# A minibinder against the N-terminal face of a BrnT family toxin

The surface covered on this target, a bacterial BrnT family toxin, ran from a loop near its N-terminus across the end of a helix to an adjoining loop and strand. It mixed aromatic and aliphatic side chains with polar and acidic ones. The binder had 85 residues, forming a short N-terminal strand and three helices.

Target sequence: MMNWAQIAGFDWNEGNSRKNSEKHSVGQSEAEAIFFNEPLLVLEDSKHSQTEARLHALGETDDARLLHITFTLRHNDTLIRVISARDMHRKERAVYEQVKKDS

Starting binder sequence: MIFTLKTFVRAIIGNMRQLMEARRSGRISAAEWEELKSRYIRFQYRFYRHLERRRKRAGGDLAADIDEALSDFSALFAELRALLG

The predicted pose of the binder on its target:
């Protein structure tokens, strides 16, 4: 289970930074921004070992771009490692907009 | 799981206060405290600055929630400055 309170940063290197920039035109700062904006909808995958959680985030950037981010937690769940960042698909956007209304 | 501004701020401040209690009670050393404080404060300050930027575009209930969060963080930062004083 993600404990947002103990997050202390992000885990970037050339591998995940270049991949997202080249494939989906999502910059590193842009991806980070959704974790600072509300609402942030986080969906956890089915149970895994405690060393390899996979999570999905729906959120918006400072410029209202709606992103889906696949990420994992590193360094005893203190660093967010972005695996993939892209625009929300239509169904994801619909879910996210409903969450915004209910917030 | 849905994270809103109020739940984020409450969780972050609560975690930092638990760490302060652990330091005061001796459950963590001074060196451990400085490392943890440094890591979490840097991230929390980024969140604070982000809220300041978002405040410029916010109105209504969101603006009020952001103002409250900024105030709560400012109080926390003041508590941290005074901890060993």
């Amino acid at each position: 289970m993600m404990n947002w309170a103990q997050i202390a940063g992000f885990d970037w290197n050339e591998g995940n930074s270049r991949k997202n920039s080249e494939k989906h035109s999502v910059g590193q700062s842009e991806a980070e921004a959704i974790f600072f904006n509300e609402p942030l909808l986080v969906l956890e995958d089915s149970k895994h070992s405690q060393t390899e959680a996979r999570l999905h985030a729906l959120g918006e950037t400072d410029d209202a771009r709606l992103l889906h981010i696949t990420f994992t937690l590193r360094h005893n769940d203190t660093l967010i490692r972005v695996i993939s960042a892209r625009d929300m698909h239509r169904k994801e956007r619909a879910v996210y907009e409903q969450v915004k209304k209910d917030s | 799981m849905i994270f809103t501004l109020k739940t984020f701020v409450r969780a972050i401040i609560g975690n930092m206060r638990q760490l302060m209690e652990a330091r005061r009670s001796g459950r963590i050393s001074a060196a451990e405290w400085e490392e943890l404080k440094s890591r979490y404060i840097r991230f929390q300050y980024r969140f604070y600055r982000h809220l300041e930027r978002r405040r410029k575009r916010a109105g209504g209930d969101l603006a009020a929630d952001i103002d409250e969060a900024l105030s709560d963080f400012s109080a926390l930062f003041a508590e941290l400055r005074a901890l060993l004083g």

All structures and binding effects described here were computed, and none was measured. Each trial mutated the template, meaning the best design up to that point. Mutations always refer to the binder, and target residues are identified as such.

## The binder's helices and N-terminal strand

Trial 1 made R46F in helix 2, and modeling suggested that the binder lost affinity. Neither the starting design nor this variant could be placed reliably on the target, so no contact explained the cost of trading a flexible, positive side chain for an aromatic ring. The starting design remained the template.

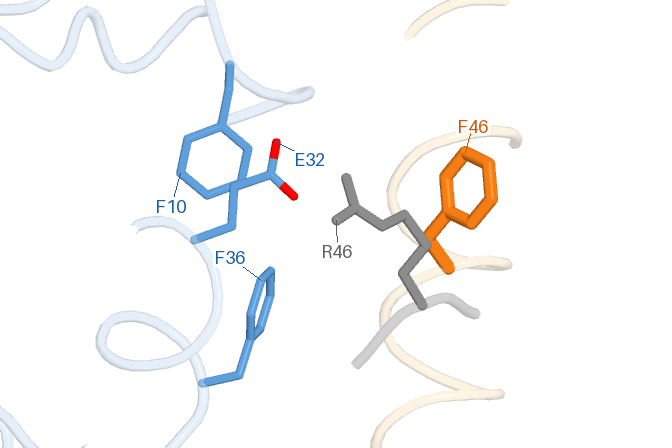
R46F with target F10, E32 and F36; in the close-ups, the old side chain is gray, the new one orange and target residues blue. Here and below, any dashes link polar atoms that lie close in one sampled model; the discussion ignores those that don't recur across predictions.

Trial 2 put A11L into helix 1, and predicted binding stayed about where it was. Leucine offered more hydrophobic surface than alanine, but the binder's position remained uncertain, and the mutation was not kept.

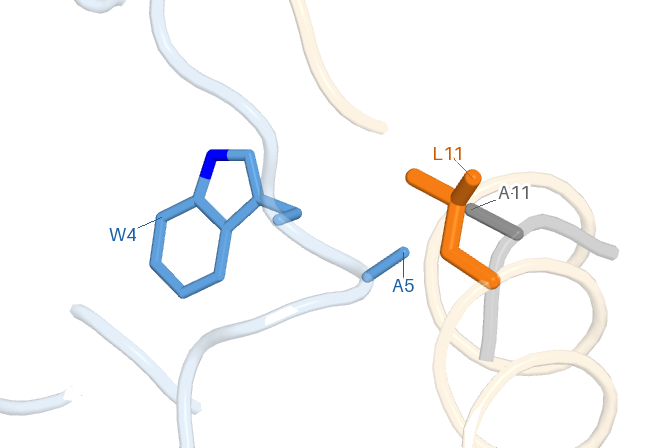
A11L with target W4 and A5.

In trial 3, computed binding moved downward after F43I+R57E. These helix 2 mutations replaced a ring with a branched side chain and reversed a charge. With no dependable structure and neither mutation tested alone, the loss could not be assigned, and both were dropped.

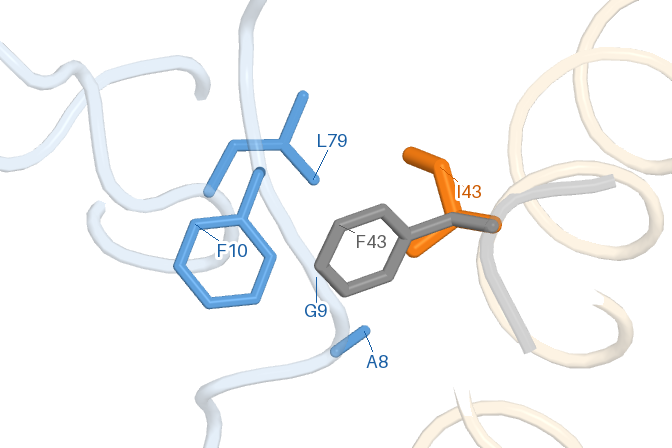
F43I with target A8, G9, F10 and L79, the old binder laid onto the new pose.

The F3D variant of trial 4 looked like a worse binder than the template in the model. Aspartate removed a hydrophobic ring from the binder's strand and generally suits strands poorly. Either might have mattered, but there were no reliable contacts to judge by. F3 stayed.

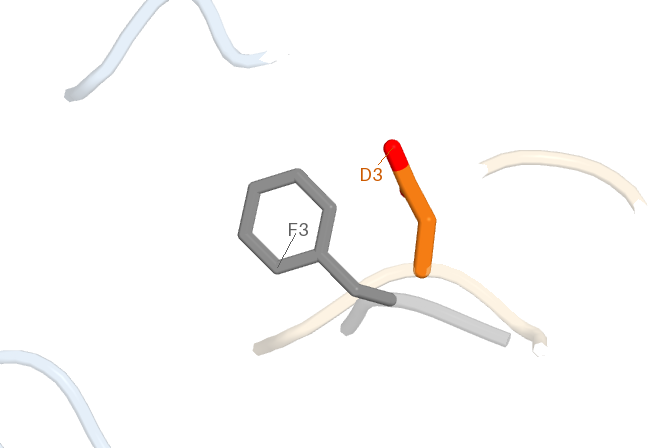
F3D, the old binder laid onto the new pose, with no target residue close enough to draw.

Under N15I in trial 5, predicted affinity went down. A polar amide in helix 1 became a β-branched hydrocarbon, and the complex remained too uncertain to show why that hurt. The template was unchanged.

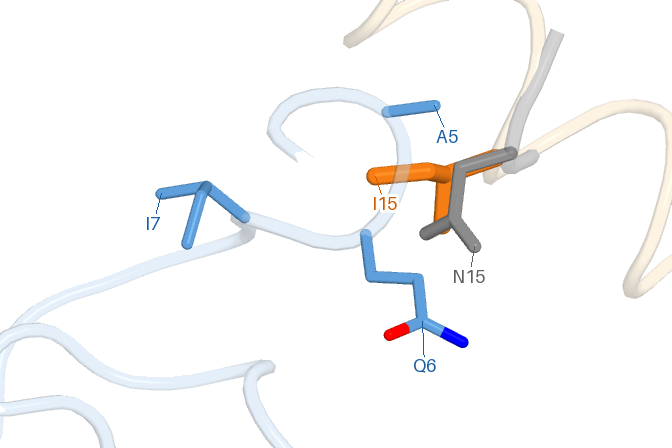
N15I with target A5, Q6 and I7, the old binder laid onto the new pose.

In trial 6, the computed effect of H50L on binding was a reduction. Leucine suits a helix but cannot form histidine's side-chain hydrogen bonds, so this helix 2 position may have needed a polar group. No settled structure backed that inference, and H50 was retained.

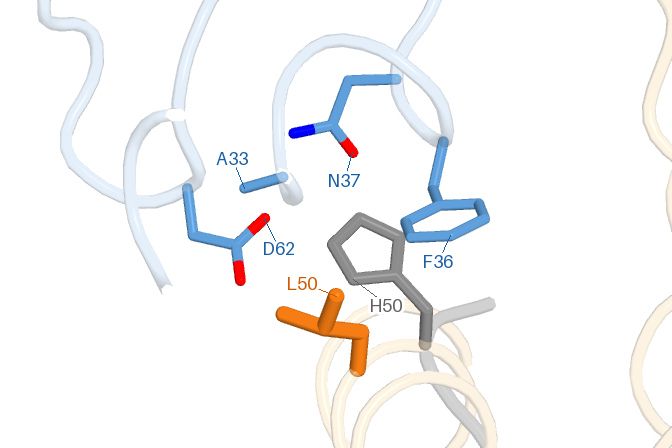
H50L with target A33, F36, N37 and D62.

Trial 7 made F43W, and modeling suggested that the binder roughly retained its affinity. The larger ring preserved aromatic character in helix 2 without resolving how the binder sat on the target. The template kept phenylalanine.

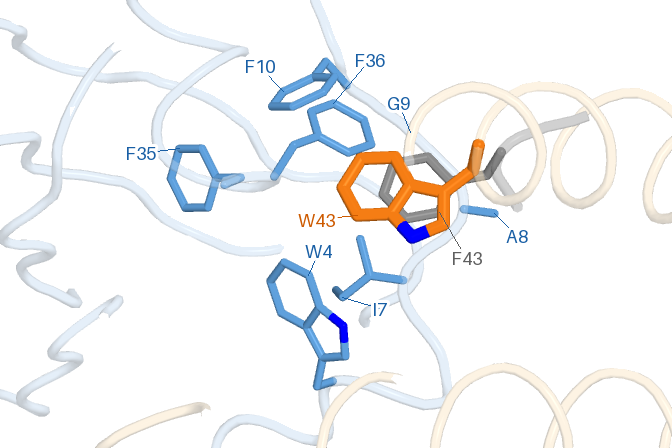
F43W with target W4, I7, A8, G9, F10, F35 and F36.

When trial 8 introduced H50M, predicted binding went down, again without a trustworthy placement. Flexible methionine had now lost ground as branched leucine had, which pointed toward the loss of histidine's polar ring as the shared cause. The mutation was discarded.

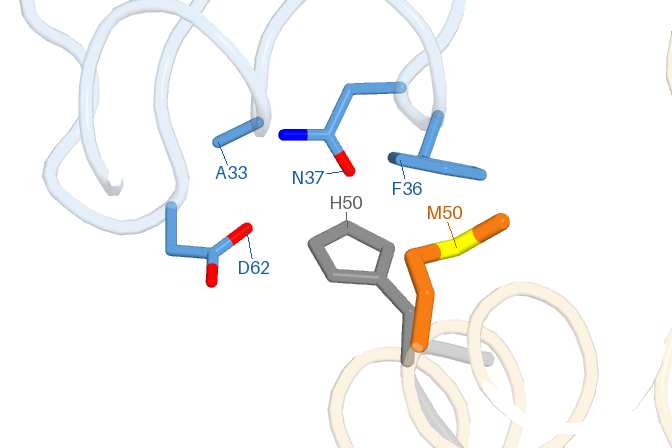
H50M with target A33, F36, N37 and D62.

## Helix 1 and its neighbors

In trial 9, modeled binding after I12F moved neither up nor down to any clear extent. One hydrophobic side chain replaced another in helix 1, the interface stayed undefined, and the template kept I12.

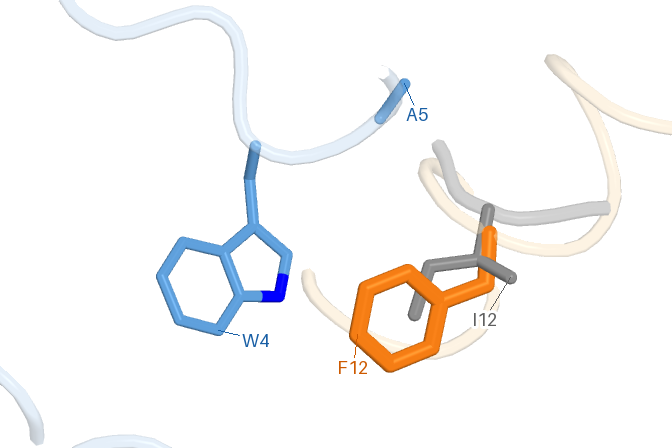
I12F with target W4 and A5.

The A11W variant of trial 10 was predicted to be a worse binder than the template. Since leucine had been tolerated here, tryptophan may have exceeded the room available beside helix 1, although the structure was too uncertain to establish a clash. Alanine stayed.

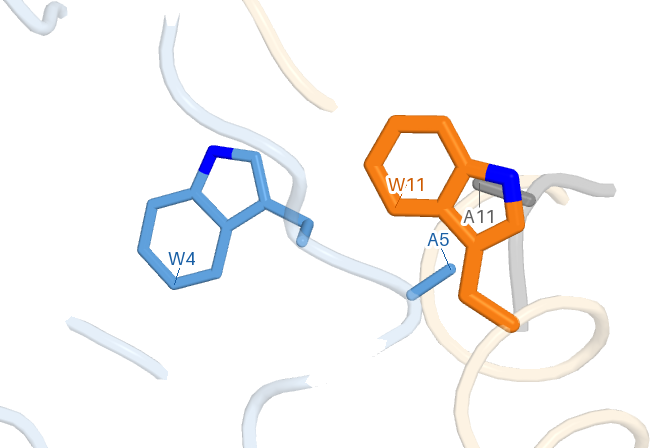
A11W with target W4 and A5.

Under M1L+F47Q in trial 11, computed affinity went down. The first was a conservative change in the strand, while the second replaced a helix 2 ring with a polar amide. No reliable contacts separated their effects, and neither was carried forward.

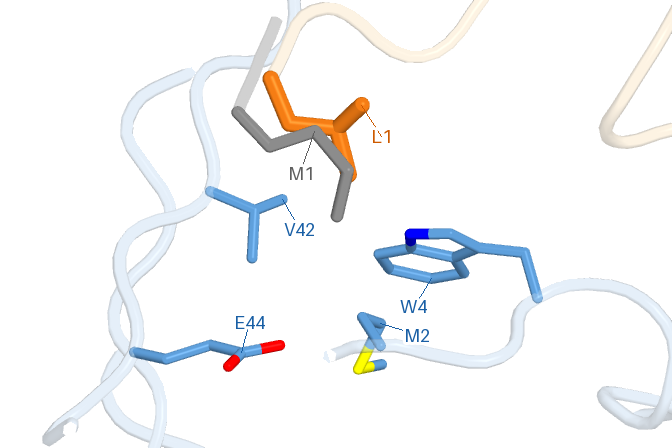
M1L with target M2, W4, V42 and E44.

In trial 12, the predicted effect of N15F on binding was an improvement. The binder now took a well-defined position, with F15 of helix 1 resting against target A5 and Q6. Because isoleucine had done worse here, hydrophobicity alone seemed insufficient; a flat ring with longer reach probably covered this stretch of loop better. The N15F variant became the template.

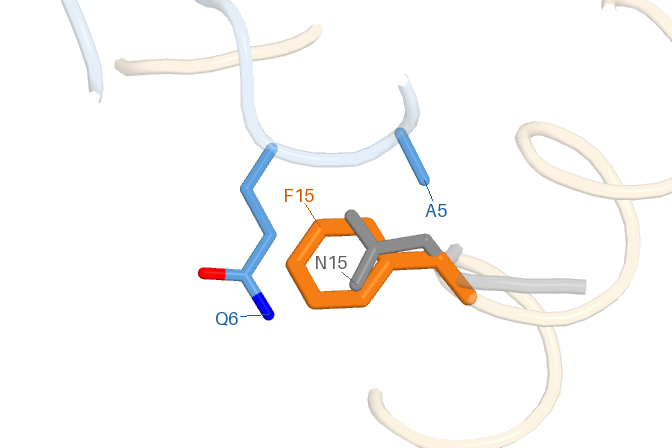
N15F with target A5 and Q6.

Trial 13 made F8W+F15D in helix 1, and modeling suggested a large loss of affinity. In the template, F8 lay against target W4 and L40, and F15 against target A5 and Q6; the variant had no dependable placement. Aspartate removed the ring that had just helped, and tryptophan may have crowded target W4, but their shares of the loss were unknown. Both were rejected.

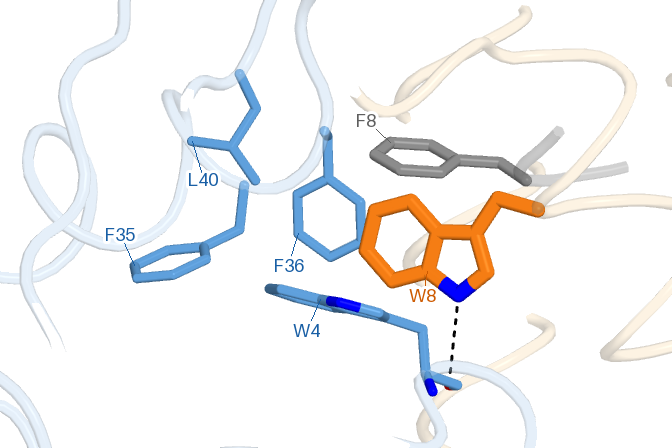
F8W with target W4, F35, F36 and L40.

## The target's acidic residues and aromatic patch

When trial 14 introduced R46A, predicted binding fell sharply. From helix 2, R46 had leaned on target E32 and F36 and formed a salt bridge with that glutamate. With alanine, the binder could no longer be positioned with confidence. Phenylalanine had also done worse here, so the site probably needed arginine's positive tip as well as its bulk. R46 stayed.

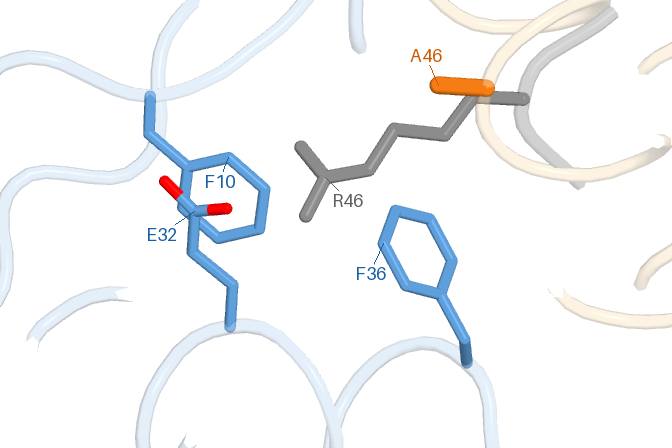
R46A with target F10, E32 and F36.

In trial 15, per the model, binding moved upward after F8S. Serine gave up phenylalanine's contact with target L40 but still touched target W4 and added a hydrogen bond to it. Binder F43 also gained contact with that tryptophan. A small hydroxyl-bearing residue may have supplied a polar partner while letting helix 2 settle against the indole. F8S joined N15F in the template.

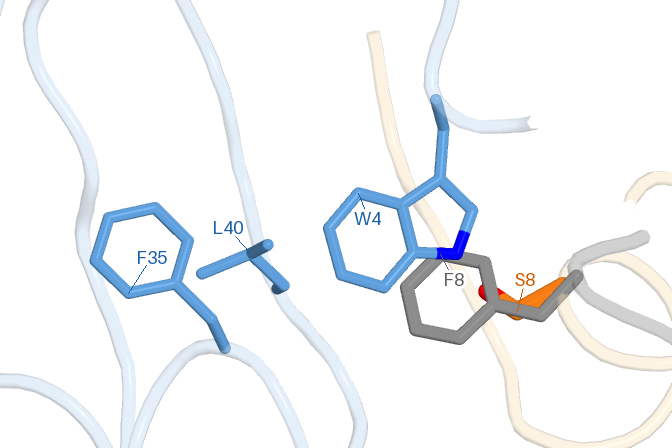
F8S with target W4, F35 and L40.

The R54M variant of trial 16 looked like a far worse binder than the template in the model. R54, in helix 2, had formed a salt bridge with target E38, and the methionine variant lost its defined position. Methionine kept much of the length but had neither the charge nor the hydrogen-bond donors, suggesting that these mattered beside the acidic loop. R54 was retained.

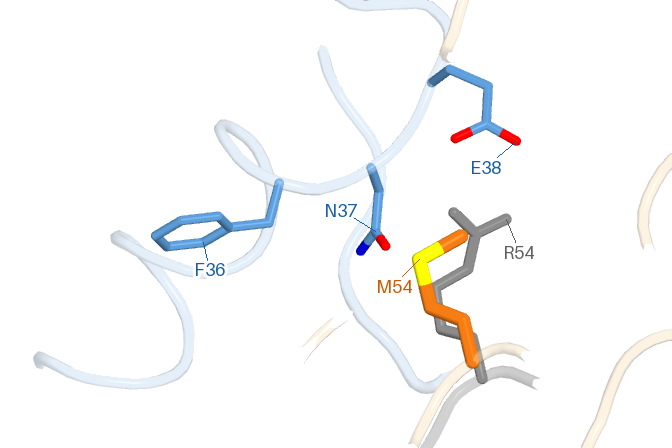
R54M with target F36, N37 and E38, the variant laid onto the earlier design's pose.

Under F43W in trial 17, predicted affinity went down. Tryptophan met the same target residues as phenylalanine: W4, I7, A8, G9, F10 and F36. Binder R39 even gained contact with target A8, and binder Y40 a hydrogen bond to the backbone of target Q6, so the contacts did not explain the loss. The mutation had been neutral in trial 7, and perhaps the better-defined interface was less forgiving of a larger ring. F43 stayed.

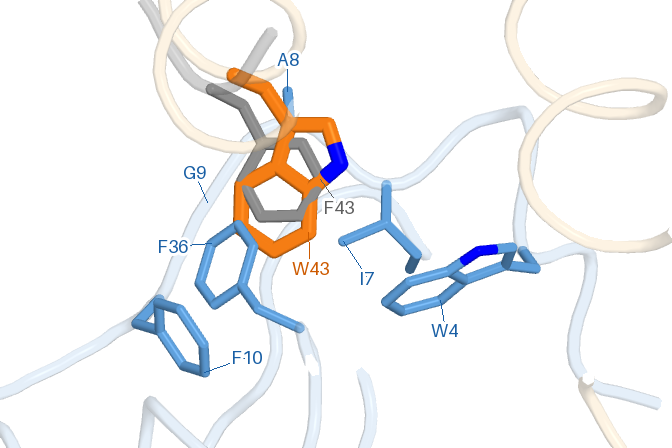
F43W with target W4, I7, A8, G9, F10 and F36.

## The target's E38 loop and adjoining strand

In trial 18, the computed effect of D65R+L83F on binding was a large improvement. D65 in helix 3 had made no persistent contact, whereas R65 lay against target E38 and formed a salt bridge with it. Position 83, in the binder's C-terminal loop, had no lasting contact with the target as either residue.

Elsewhere, the backbone of binder L5 gained a hydrogen bond to target E38, binder R46 reached target F10, and binder H50 met target A33. Binder F43 lost contact with target F10, and binder R54 gave up its bridge to target E38. Reversing a negative charge near an acidic loop was the likelier explanation, but neither mutation was isolated, and F83 could have acted through the binder's own fold. Both entered the template.

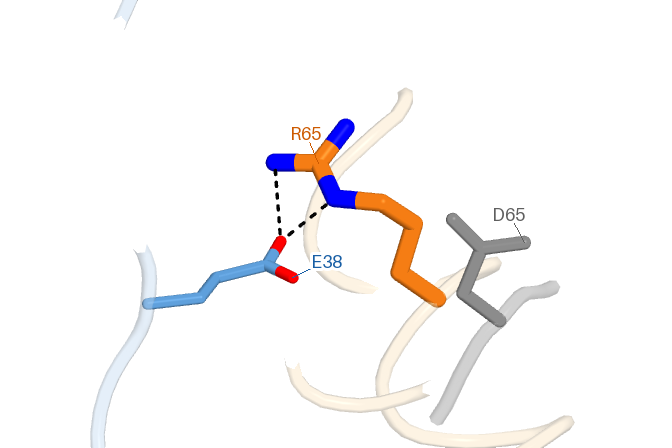
D65R with target E38.

Trial 19 made F3L, and modeling suggested that the binder kept about the same affinity. Leucine preserved the backbone hydrogen bond with target L40 and the packing against target W4 and L40, but no longer reached target V42. Binder M1 picked up contact with that valine, binder F43 regained target F10, and binder F47 lost target W4. Taken with F3D, this suggested that the strand position needed a hydrophobic side chain, though not necessarily a ring. The template kept F3.

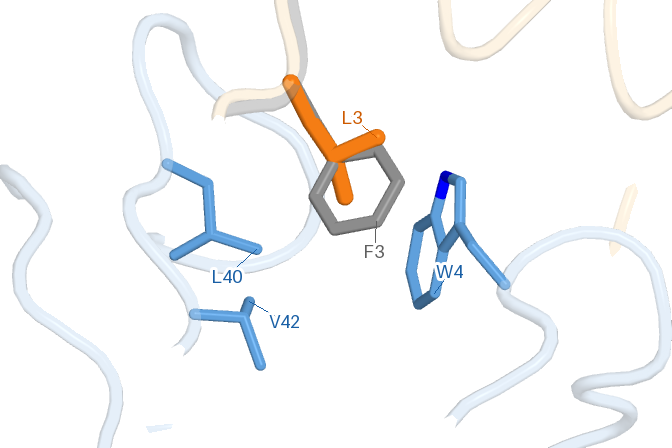
F3L with target W4, L40 and V42.

## The whole interface

The best design was that of trial 18, carrying F8S+N15F+D65R+L83F. It was predicted to bind far better than the starting design, with a confidently modeled interface.

Final binder sequence: MIFTLKTSVRAIIGFMRQLMEARRSGRISAAEWEELKSRYIRFQYRFYRHLERRRKRAGGDLAARIDEALSDFSALFAELRAFLG

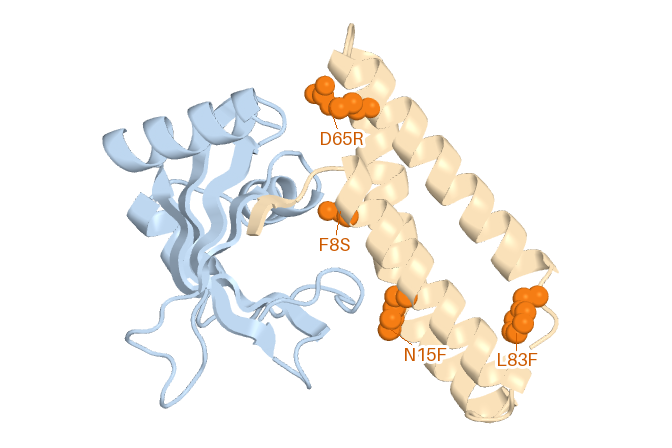
The final complex, with the target pale blue, the binder pale orange and side chains that differ from the start as orange spheres.

The predictions favored an aromatic center over the target's N-terminal loop and neighboring helix. Binder F43 covered target W4, I7, A8, G9 and F36, flanked by binder F47 against target W4 and F36 and binder Y40 along target Q6 to A8. Phenylalanine was the preferred residue at binder position 43 and at position 15, which met target A5 and Q6. Position 8, beside target W4, did better with a small, hydrogen-bonding serine. At one edge, binder M1 and F3 paired through their backbones with target V42 and L40, and either phenylalanine or leucine served at position 3.

Around that center, the predictions favored positive and polar side chains. In the final model, binder R46, R54 and R65 formed salt bridges with target E32, D62 and E38, respectively, although R65 was only tested together with L83F. Binder H50 hydrogen-bonded to target N37 and D62, a plausible reason why leucine and methionine fared worse there.

The predictions argued against nonpolar replacements for binder R46, H50 or R54, aspartate at position 3, isoleucine at 15, and tryptophan at 11 or 43. Added hydrophobic bulk was no general remedy on this surface, which appeared to prefer rings sized to its nonpolar patch and arginines facing its acidic rim.